# Designing a minibinder against a bacterial diphosphokinase

The surface this binder covers is made of short strands, parts of helices and the loops between them, with hydrophobic side chains lying among charged ones. It belongs to 2-amino-4-hydroxy-6-hydroxymethyldihydropteridine diphosphokinase, a folate-pathway enzyme, here from a gammaproteobacterium.

Target sequence: MIPVYVSIGSNVDPEYNVCRAARLLRETFGEVRFSPVYRNPAVGFEGEDFLNLAAAFDSALPVESLLARLRAIEDRCGRRRGRARFAPRTLDLDLLLYGDAVLARDGLVLPRPEILEHAFVLRPLAELAPELTHPVAQRPLRVLWQEFAGRRGEMRPVRLACLEP

Starting binder, 69 residues: MKETKEYKEIKKKFLELLDKMEKFPFLKEISKNFKKIVLEKKPNLEELEGFYKSFLKMYKKELEREKKQ

Computed backbone of the complex, before any changes:
């Protein structure tokens, strides 16, 4: 079993799509832990705010099979039943960490560089797994978040009943 | 296996990038450790290009933050 961490984001009907994604993740991978959810302003343009969070689960799947499963969930959430919306993506599920893997192939890069680029990726991940060591920096995520000071931006916590036990 | 000219050129550019990135406190450890990965694990051309693009983006982001103080 390999510990897996994914980033979840949506700015199109985000409460609905995040909740649907959470349900599908549990159906696909079993026990899934979710971070606090954050609302982030749409930067540089008018639009719905993003909801962002992280999820963690264990998997025995090879990384390629895992990606296929995540893409399938994105596809299902991109097409709403009876309410199809024209949007290239209504839900982003990005693989952040696959154990301690360090690789780049077929458009996949692990560890995901966005972990160290964006507060909306790092904060939920660090809250979910504060003592997890980043596989390249070899620093706990808690420490990396502390050092992210001055880059944090505004993030507002949001409660979603669908993620509660 | 003998490194191609293309491989050697991207490797050189990447190591130079990592040296620049190491000067930023937030990026210091990831840059140092990744330099070891490049030299010791010898990623193939596709991997090296993928990592290079990823690290270049990270570097540019940190430069933007530094300019804003």
């Amino acid at each position: 079993m390999i510990p897996v961490y994914v980033s979840i984001g949506s700015n199109v009907d985000p409460e609905y799509n995040v909740c649907r994604a959470a349900r599908l993740l549990r159906e696909t991978f079993g026990e899934v832990r979710f971070s606090p959810v954050y609302r982030n302003p749409a930067v540089g343009f008018e639009g719905e705010d993003f909801l962002n969070l992280a999820a963690a689960f264990d998997s025995a799947l090879p990384v390629e099979s895992l990606l296929a499963r995540l893409r399938a969930i994105e596809d299902r959430c991109g097409r709403r039943r009876g309410r199809a919306r024209f949007a290239p993506r209504t839900l982003d599920l990005d693989l952040l960490l696959y154990g301690d893997a360090v690789l780049a192939r077929d458009g996949l890069v692990l560890p995901r560089p966005e972990i160290l680029e964006h507060a909306f990726v790092l904060r939920p991940l660090a809250e979910l797994a504060p003592e997890l060591t980043h596989p390249v920096a070899q620093r706990p995520l808690r420490v990396l978040w502390q050092e992210f000071a001055g880059r944090r931006g505004e993030m507002r916590p949001v409660r979603l009943a669908c993620l509660e036990p | 296996m003998k490194e191609t000219k293309e491989y050697k050129e991207i490797k050189k550019k990447f190591l130079e990038l990592l040296d620049k990135m190491e000067k930023f406190p937030f990026l210091k450890e990831i840059s140092k450790n990744f330099k070891k990965i490049v030299l010791e694990k010898k990623p193939n051309l596709e991997e090296l290009e993928g990592f290079y693009k990823s690290f270049l983006k990270m570097y540019k982001k940190e430069l933007e933050r530094e300019k804003k103080q």

All structures and binding changes below are a computer model's predictions, not measurements. Each round makes one change to the best design so far and is compared with that design.

## Round 1: Ile37Val

Shortening Ile37, in the binder's second helix, makes the design less likely to bind, by the model. Isoleucine just reaches the target's Val102 and Val136, whereas valine, one carbon smaller, keeps no steady contact. Even this light hydrophobic touch seems useful, and Ile37 stays.

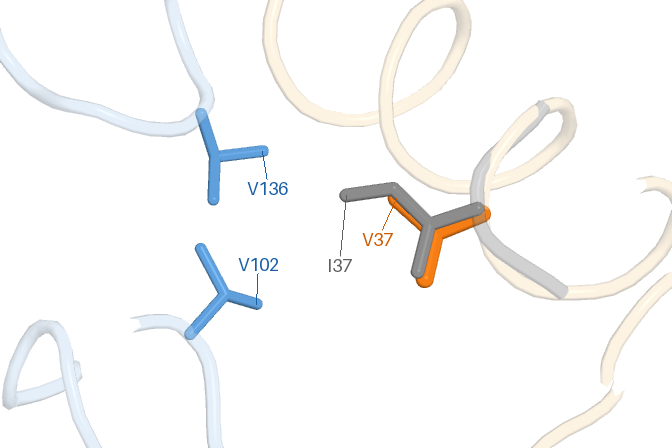
Ile37Val near the target's Val102 and Val136, with the old side chain gray, the new one orange and target residues blue. Each close-up shows one of several predicted models, with close polar atoms joined by dashes; the text follows the consensus of the predictions, so the two can differ.

## Round 2: Phe51Tyr

With tyrosine at position 51 in the third helix, the model finds binding far less likely. Phenylalanine rests against the target's Val102, Leu103, Ala104 and Val109, but the variant cannot be placed with confidence. In this setting, the added hydroxyl may lack room or a polar partner. The change is dropped.

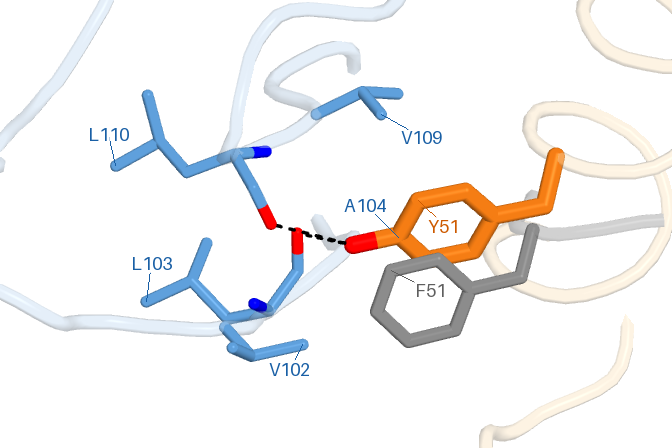
Phe51Tyr beside the target's Val102, Leu103, Ala104 and Val109.

## Round 3: Arg65Lys

Lysine in place of Arg65, late in the third helix, lowers the predicted likelihood of binding. Arginine hydrogen-bonds to the backbone of target Glu117 and lies against Arg151 despite their like charges. Lysine only grazes Glu117, Phe148 and Gly150, so it may keep the repulsion without the compensating contacts. Arg65 remains.

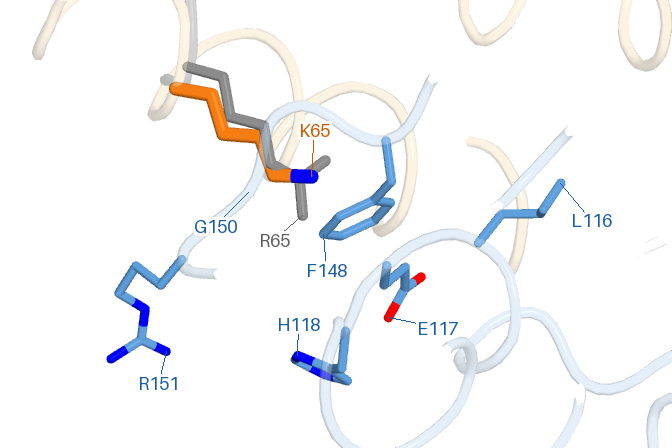
Arg65Lys with the target's Glu117, Phe148, Gly150 and Arg151.

## Round 4: Asn33Glu

Changing Asn33 in the second helix to glutamate leaves the binder much less likely to bind, by the model. Asparagine touches target Val136 and hydrogen-bonds to its backbone, while glutamate yields no reliable placement. A negative charge may be poorly tolerated against this loop's hydrophobic side chains and carbonyls. The change is discarded.

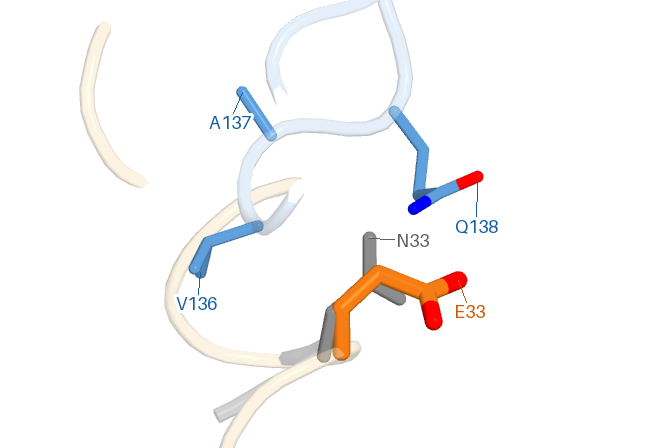
Asn33Glu next to the target's Val136, Ala137 and Gln138.

## Round 5: Glu47Phe

Phenylalanine at position 47 in the third helix makes the design more likely to bind, by the model. Glutamate hardly reaches target Ala104, whereas the ring lies against both Ala104 and Val102, probably a better match for these nonpolar residues.

The binder also shifts. Its Asn44 and Glu46 gain hydrogen bonds to the target backbone at Ala104 and Gly107, respectively, and Glu46 now touches Ala104. Binder Phe26 leaves target Leu116, while Ile30 loses its contact with target Val136 and Asn33 its hydrogen bond there. The gain may reflect this whole rearrangement, and Phe47 is carried forward.

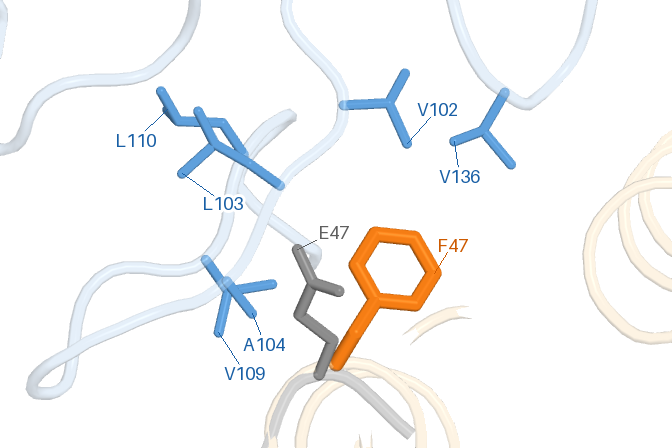
Glu47Phe near the target's Val102, Ala104 and Val109, with the old binder laid onto the new pose.

## Round 6: Phe51Tyr

Tried on the design carrying Phe47, tyrosine at 51 raises the modelled likelihood of binding. After the shift, Phe51 sits against the target's Val109, Pro111 and Pro113. Tyrosine keeps the Val109 and Pro113 contacts and hydrogen-bonds to the backbone of Pro111, although binder Ser54 loses touch with target Glu117. The hydroxyl apparently has a partner that the earlier pose did not offer, showing how a change can depend on its surroundings. Tyr51 is kept.

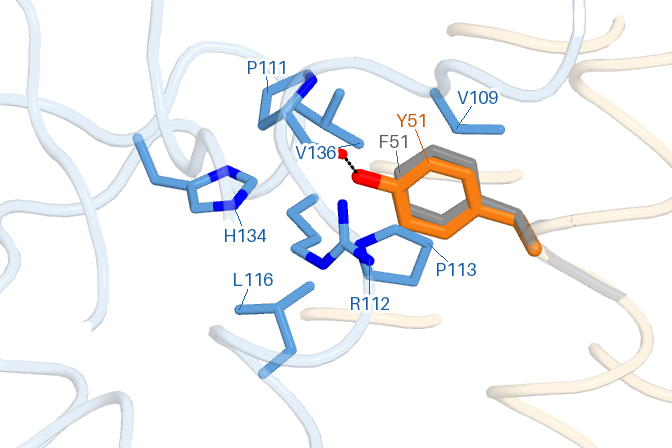
Phe51Tyr among the target's Val109, Pro111 and Pro113.

## Round 7: Phe34Trp

Enlarging Phe34 in the second helix leaves the design about as likely to bind, by the model. Phenylalanine contacts target Val136, and tryptophan reaches Leu116, His134 and Ala137 as well. Binder Ile30 loses Leu116, however, which may offset the gain. Phe34 stays.

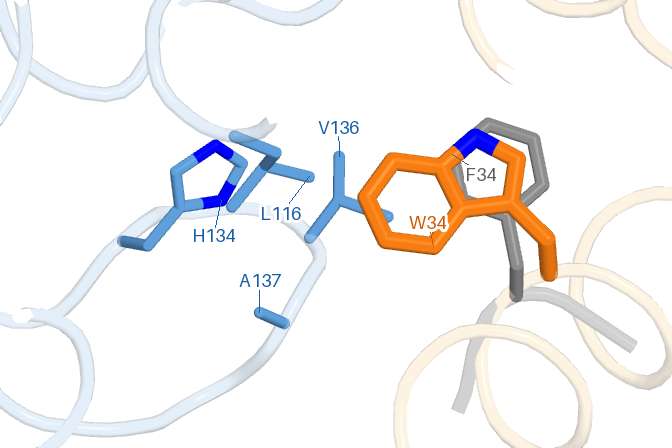
Phe34Trp with the target's Leu116, His134, Val136 and Ala137.

## Round 8: Phe47Val

Valine at 47 makes binding far less likely in the model. The ring spans the target's Val102, Ala104 and Val109, while valine meets only Leu103 and Ala104. Binder Phe55 and Met58 also lose target Leu116 and Glu117, respectively, though Asn33 and Tyr51 gain contacts. Valine seems too small to cover this patch, and Phe47 is retained.

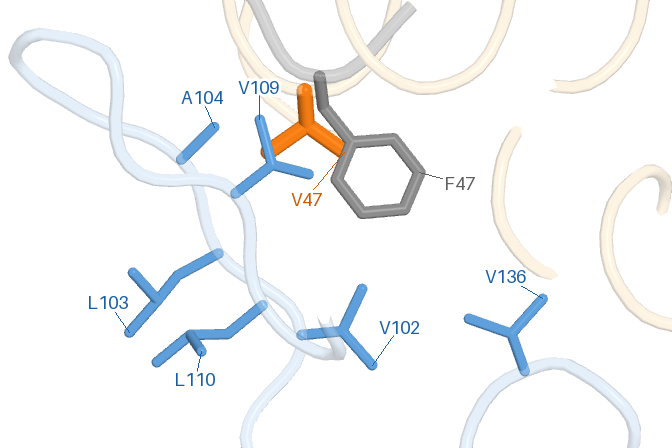
Phe47Val against the target's Val102, Leu103, Ala104 and Val109.

## Round 9: Asn44Leu

Replacing Asn44, in the loop before the binder's third helix, with leucine sharply reduces the predicted likelihood of binding. Asparagine hydrogen-bonds to the backbone of target Ala104. Leucine is similar in size but has no polar side-chain group and only brushes that residue, so the lost bond is a likely cause. Asn44 stays.

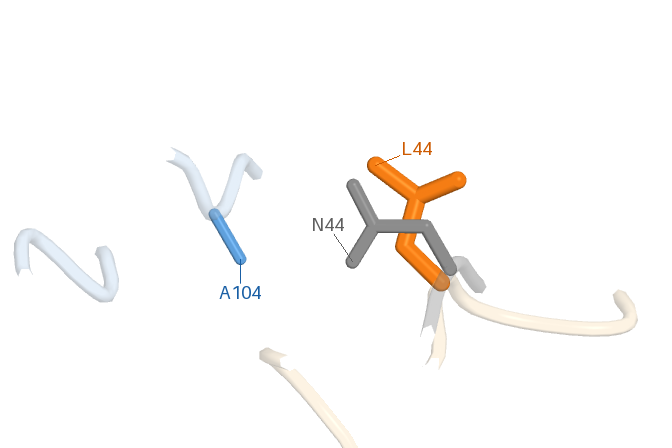
Asn44Leu beside the target's Ala104.

## Round 10: Asn44Met

With methionine at the same loop position, the design is less likely to bind, by the model. The hydrogen bond to target Ala104 again gives way to a faint touch, and binder Phe47 trades Ala104 for target Val136. Both substitutions point to the value of that bond, though the contacts do not explain why methionine costs less. Asn44 is kept.

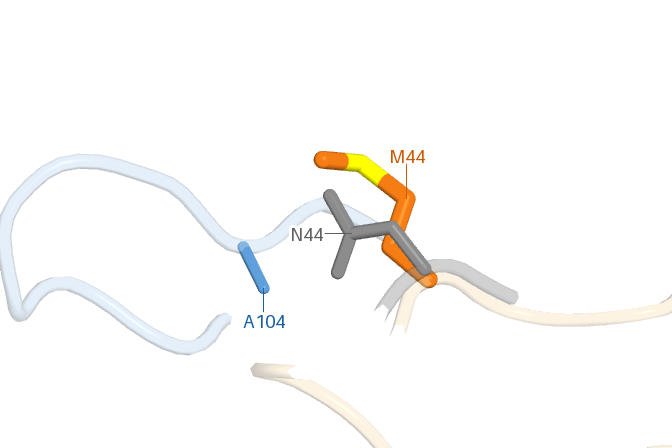
Asn44Met beside the target's Ala104.

## Round 11: Phe47Tyr

The model rates binding much less likely when Phe47 becomes tyrosine. The ring still meets the target's Val102 and Ala104 but exchanges Val109 for Leu103, and no hydrogen bond appears. An unpartnered hydroxyl may be costly among these hydrophobic residues, in contrast to the bonded one at binder position 51. The change is dropped.

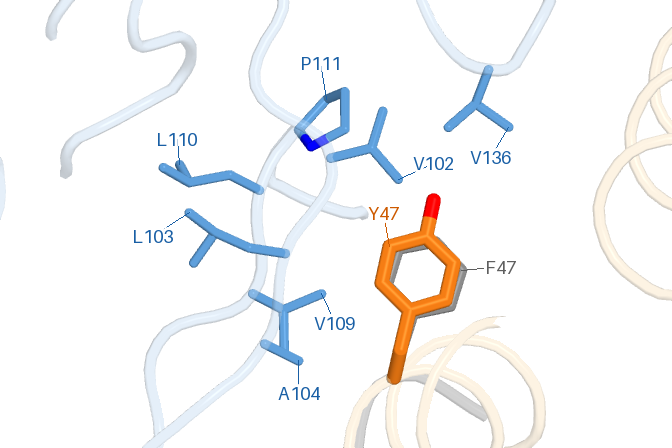
Phe47Tyr among the target's Val102, Leu103, Ala104 and Val109.

## Round 12: Arg65Leu

Leucine at 65 barely alters the predicted likelihood of binding. In the current pose, arginine hydrogen-bonds to the backbone of target Gly150 and lies against Arg151. Leucine keeps the Arg151 contact and removes both the bond and the like charge, effects that may cancel. Arg65 remains.

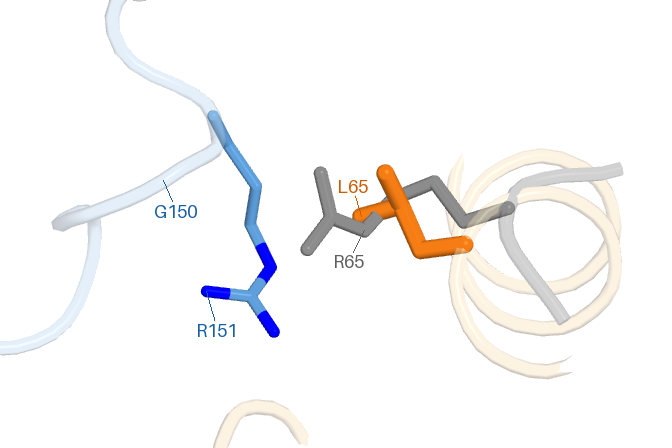
Arg65Leu near the target's Gly150 and Arg151.

## Round 13: Leu27Trp

Tryptophan at position 27 in the second helix makes the binder more likely to bind, by the model. Leucine has no lasting target contact, but the larger indole reaches Leu116. Binder Met58 gives up that residue, while Phe26 gains target Leu144 and Asn33 gains Gln138. Better coverage of this hydrophobic area plausibly explains the result, and Trp27 is carried forward.

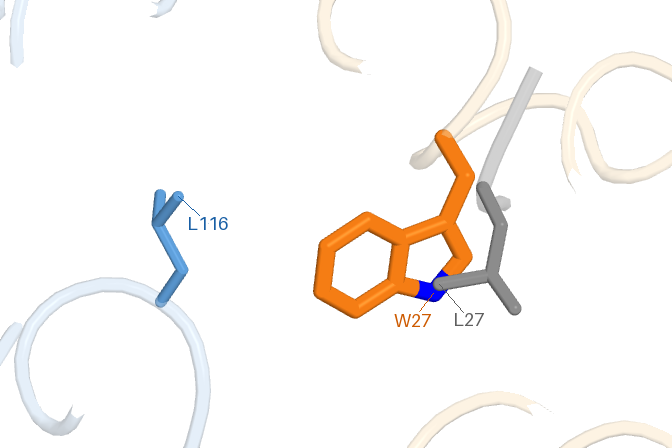
Leu27Trp with the target's Leu116.

## Round 14: Arg65Gln

Glutamine at 65 leaves binding about equally likely in the model. Arginine now lies against target Arg151 without a hydrogen bond, and glutamine makes no steady contact. Relief from charge repulsion may balance the lost packing. The change is not kept.

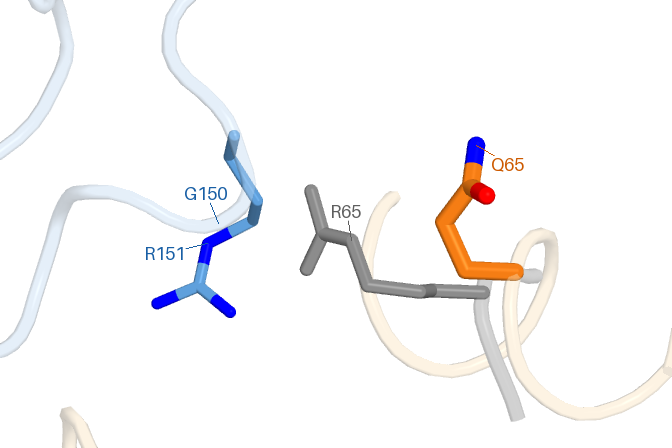
Arg65Gln near the target's Gly150 and Arg151.

## Round 15: Glu46Thr

By the model, the design is no more or less likely to bind with threonine at 46, early in the third helix. Glutamate touches the target's Ala104 and Arg105 and hydrogen-bonds to the backbone of Asp106 and Gly107. Threonine keeps only the packing, suggesting that those bonds add little overall. Glu46 stays.

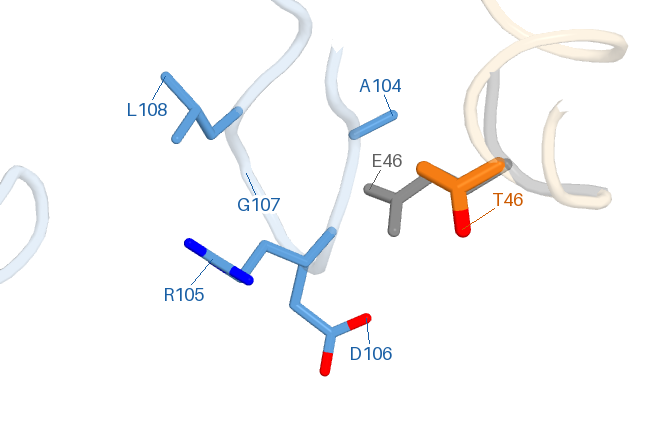
Glu46Thr along the target's Ala104, Arg105, Asp106 and Gly107.

## Round 16: Asn33Gly

Removing the side chain at 33 has little effect on the modelled likelihood of binding. Asparagine now contacts the target's Ala137 and Gln138 and hydrogen-bonds to the Ala137 backbone. Glycine merely skims Val136, while binder Phe34 gains target His134. The asparagine seems dispensable here, so the earlier penalty may owe more to glutamate's charge or size, although the pose differed. Asn33 remains.

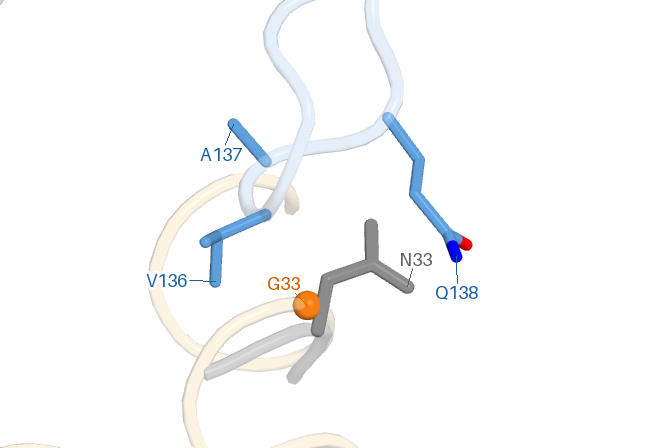
Asn33Gly next to the target's Val136, Ala137 and Gln138.

## Round 17: Glu46Val

Valine at 46 leaves the design roughly as likely to bind, by the model. Like threonine, it keeps contact with the target's Ala104 and Arg105 and loses the bonds to Asp106 and Gly107. This position apparently needs neither charge nor polarity. The change is not adopted.

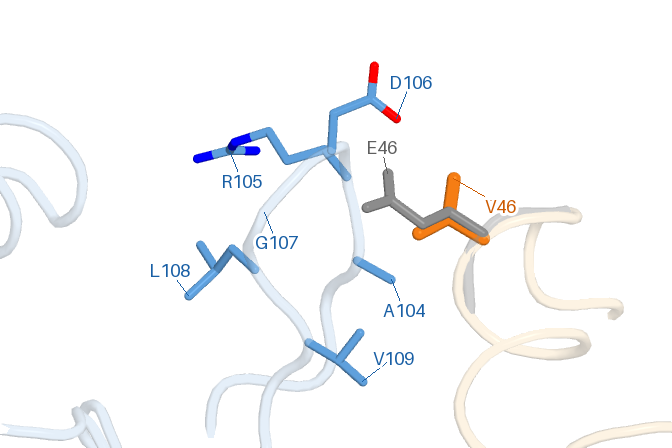
Glu46Val along the target's Ala104, Arg105, Asp106 and Gly107.

## The final design

The best design overall comes from round 13 and carries Leu27Trp, Glu47Phe and Phe51Tyr. By the model, it is far more likely to bind than the starting design, and its interface is predicted with confidence.

Final sequence: MKETKEYKEIKKKFLELLDKMEKFPFWKEISKNFKKIVLEKKPNLEFLEGYYKSFLKMYKKELEREKKQ

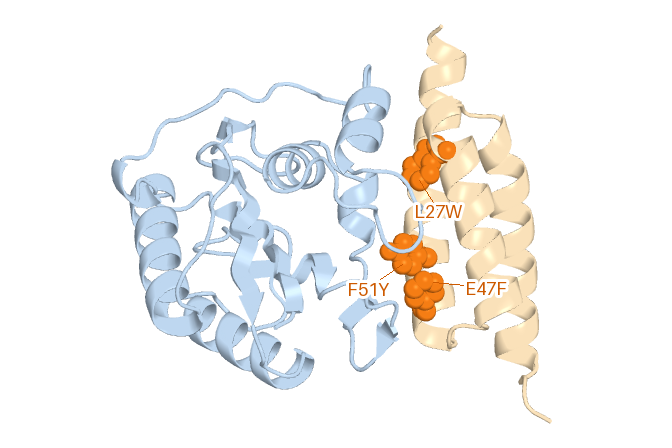
The whole final complex, with the target pale blue, the binder pale orange and the side chains that differ from the start as orange spheres.

## What this target wants from a binder

The predictions favor aromatic coverage of two hydrophobic areas. On the target's strands, binder position 47 prefers phenylalanine against Val102 and Ala104. Around target Leu116, tryptophan at binder position 27 joins Ile30, Phe34 and Phe55, with Phe26 on nearby Leu144 and Phe148 and Ile37 on Val136.

Two hydrogen bonds to the target backbone also appear valuable: binder Asn44 to Ala104, and binder Tyr51 to Pro111. The tyrosine is favored only in the pose that comes with Phe47. Salt bridges from binder Lys57 to target Glu117 and from binder Glu62 to target Arg151 are present but untested.

In the later designs, binder positions 33, 46 and 65 tolerate the uncharged replacements tried. The predictions argue against valine or tyrosine at 47, leucine or methionine at 44 and, at least in the starting pose, glutamate at 33, valine at 37 and lysine at 65.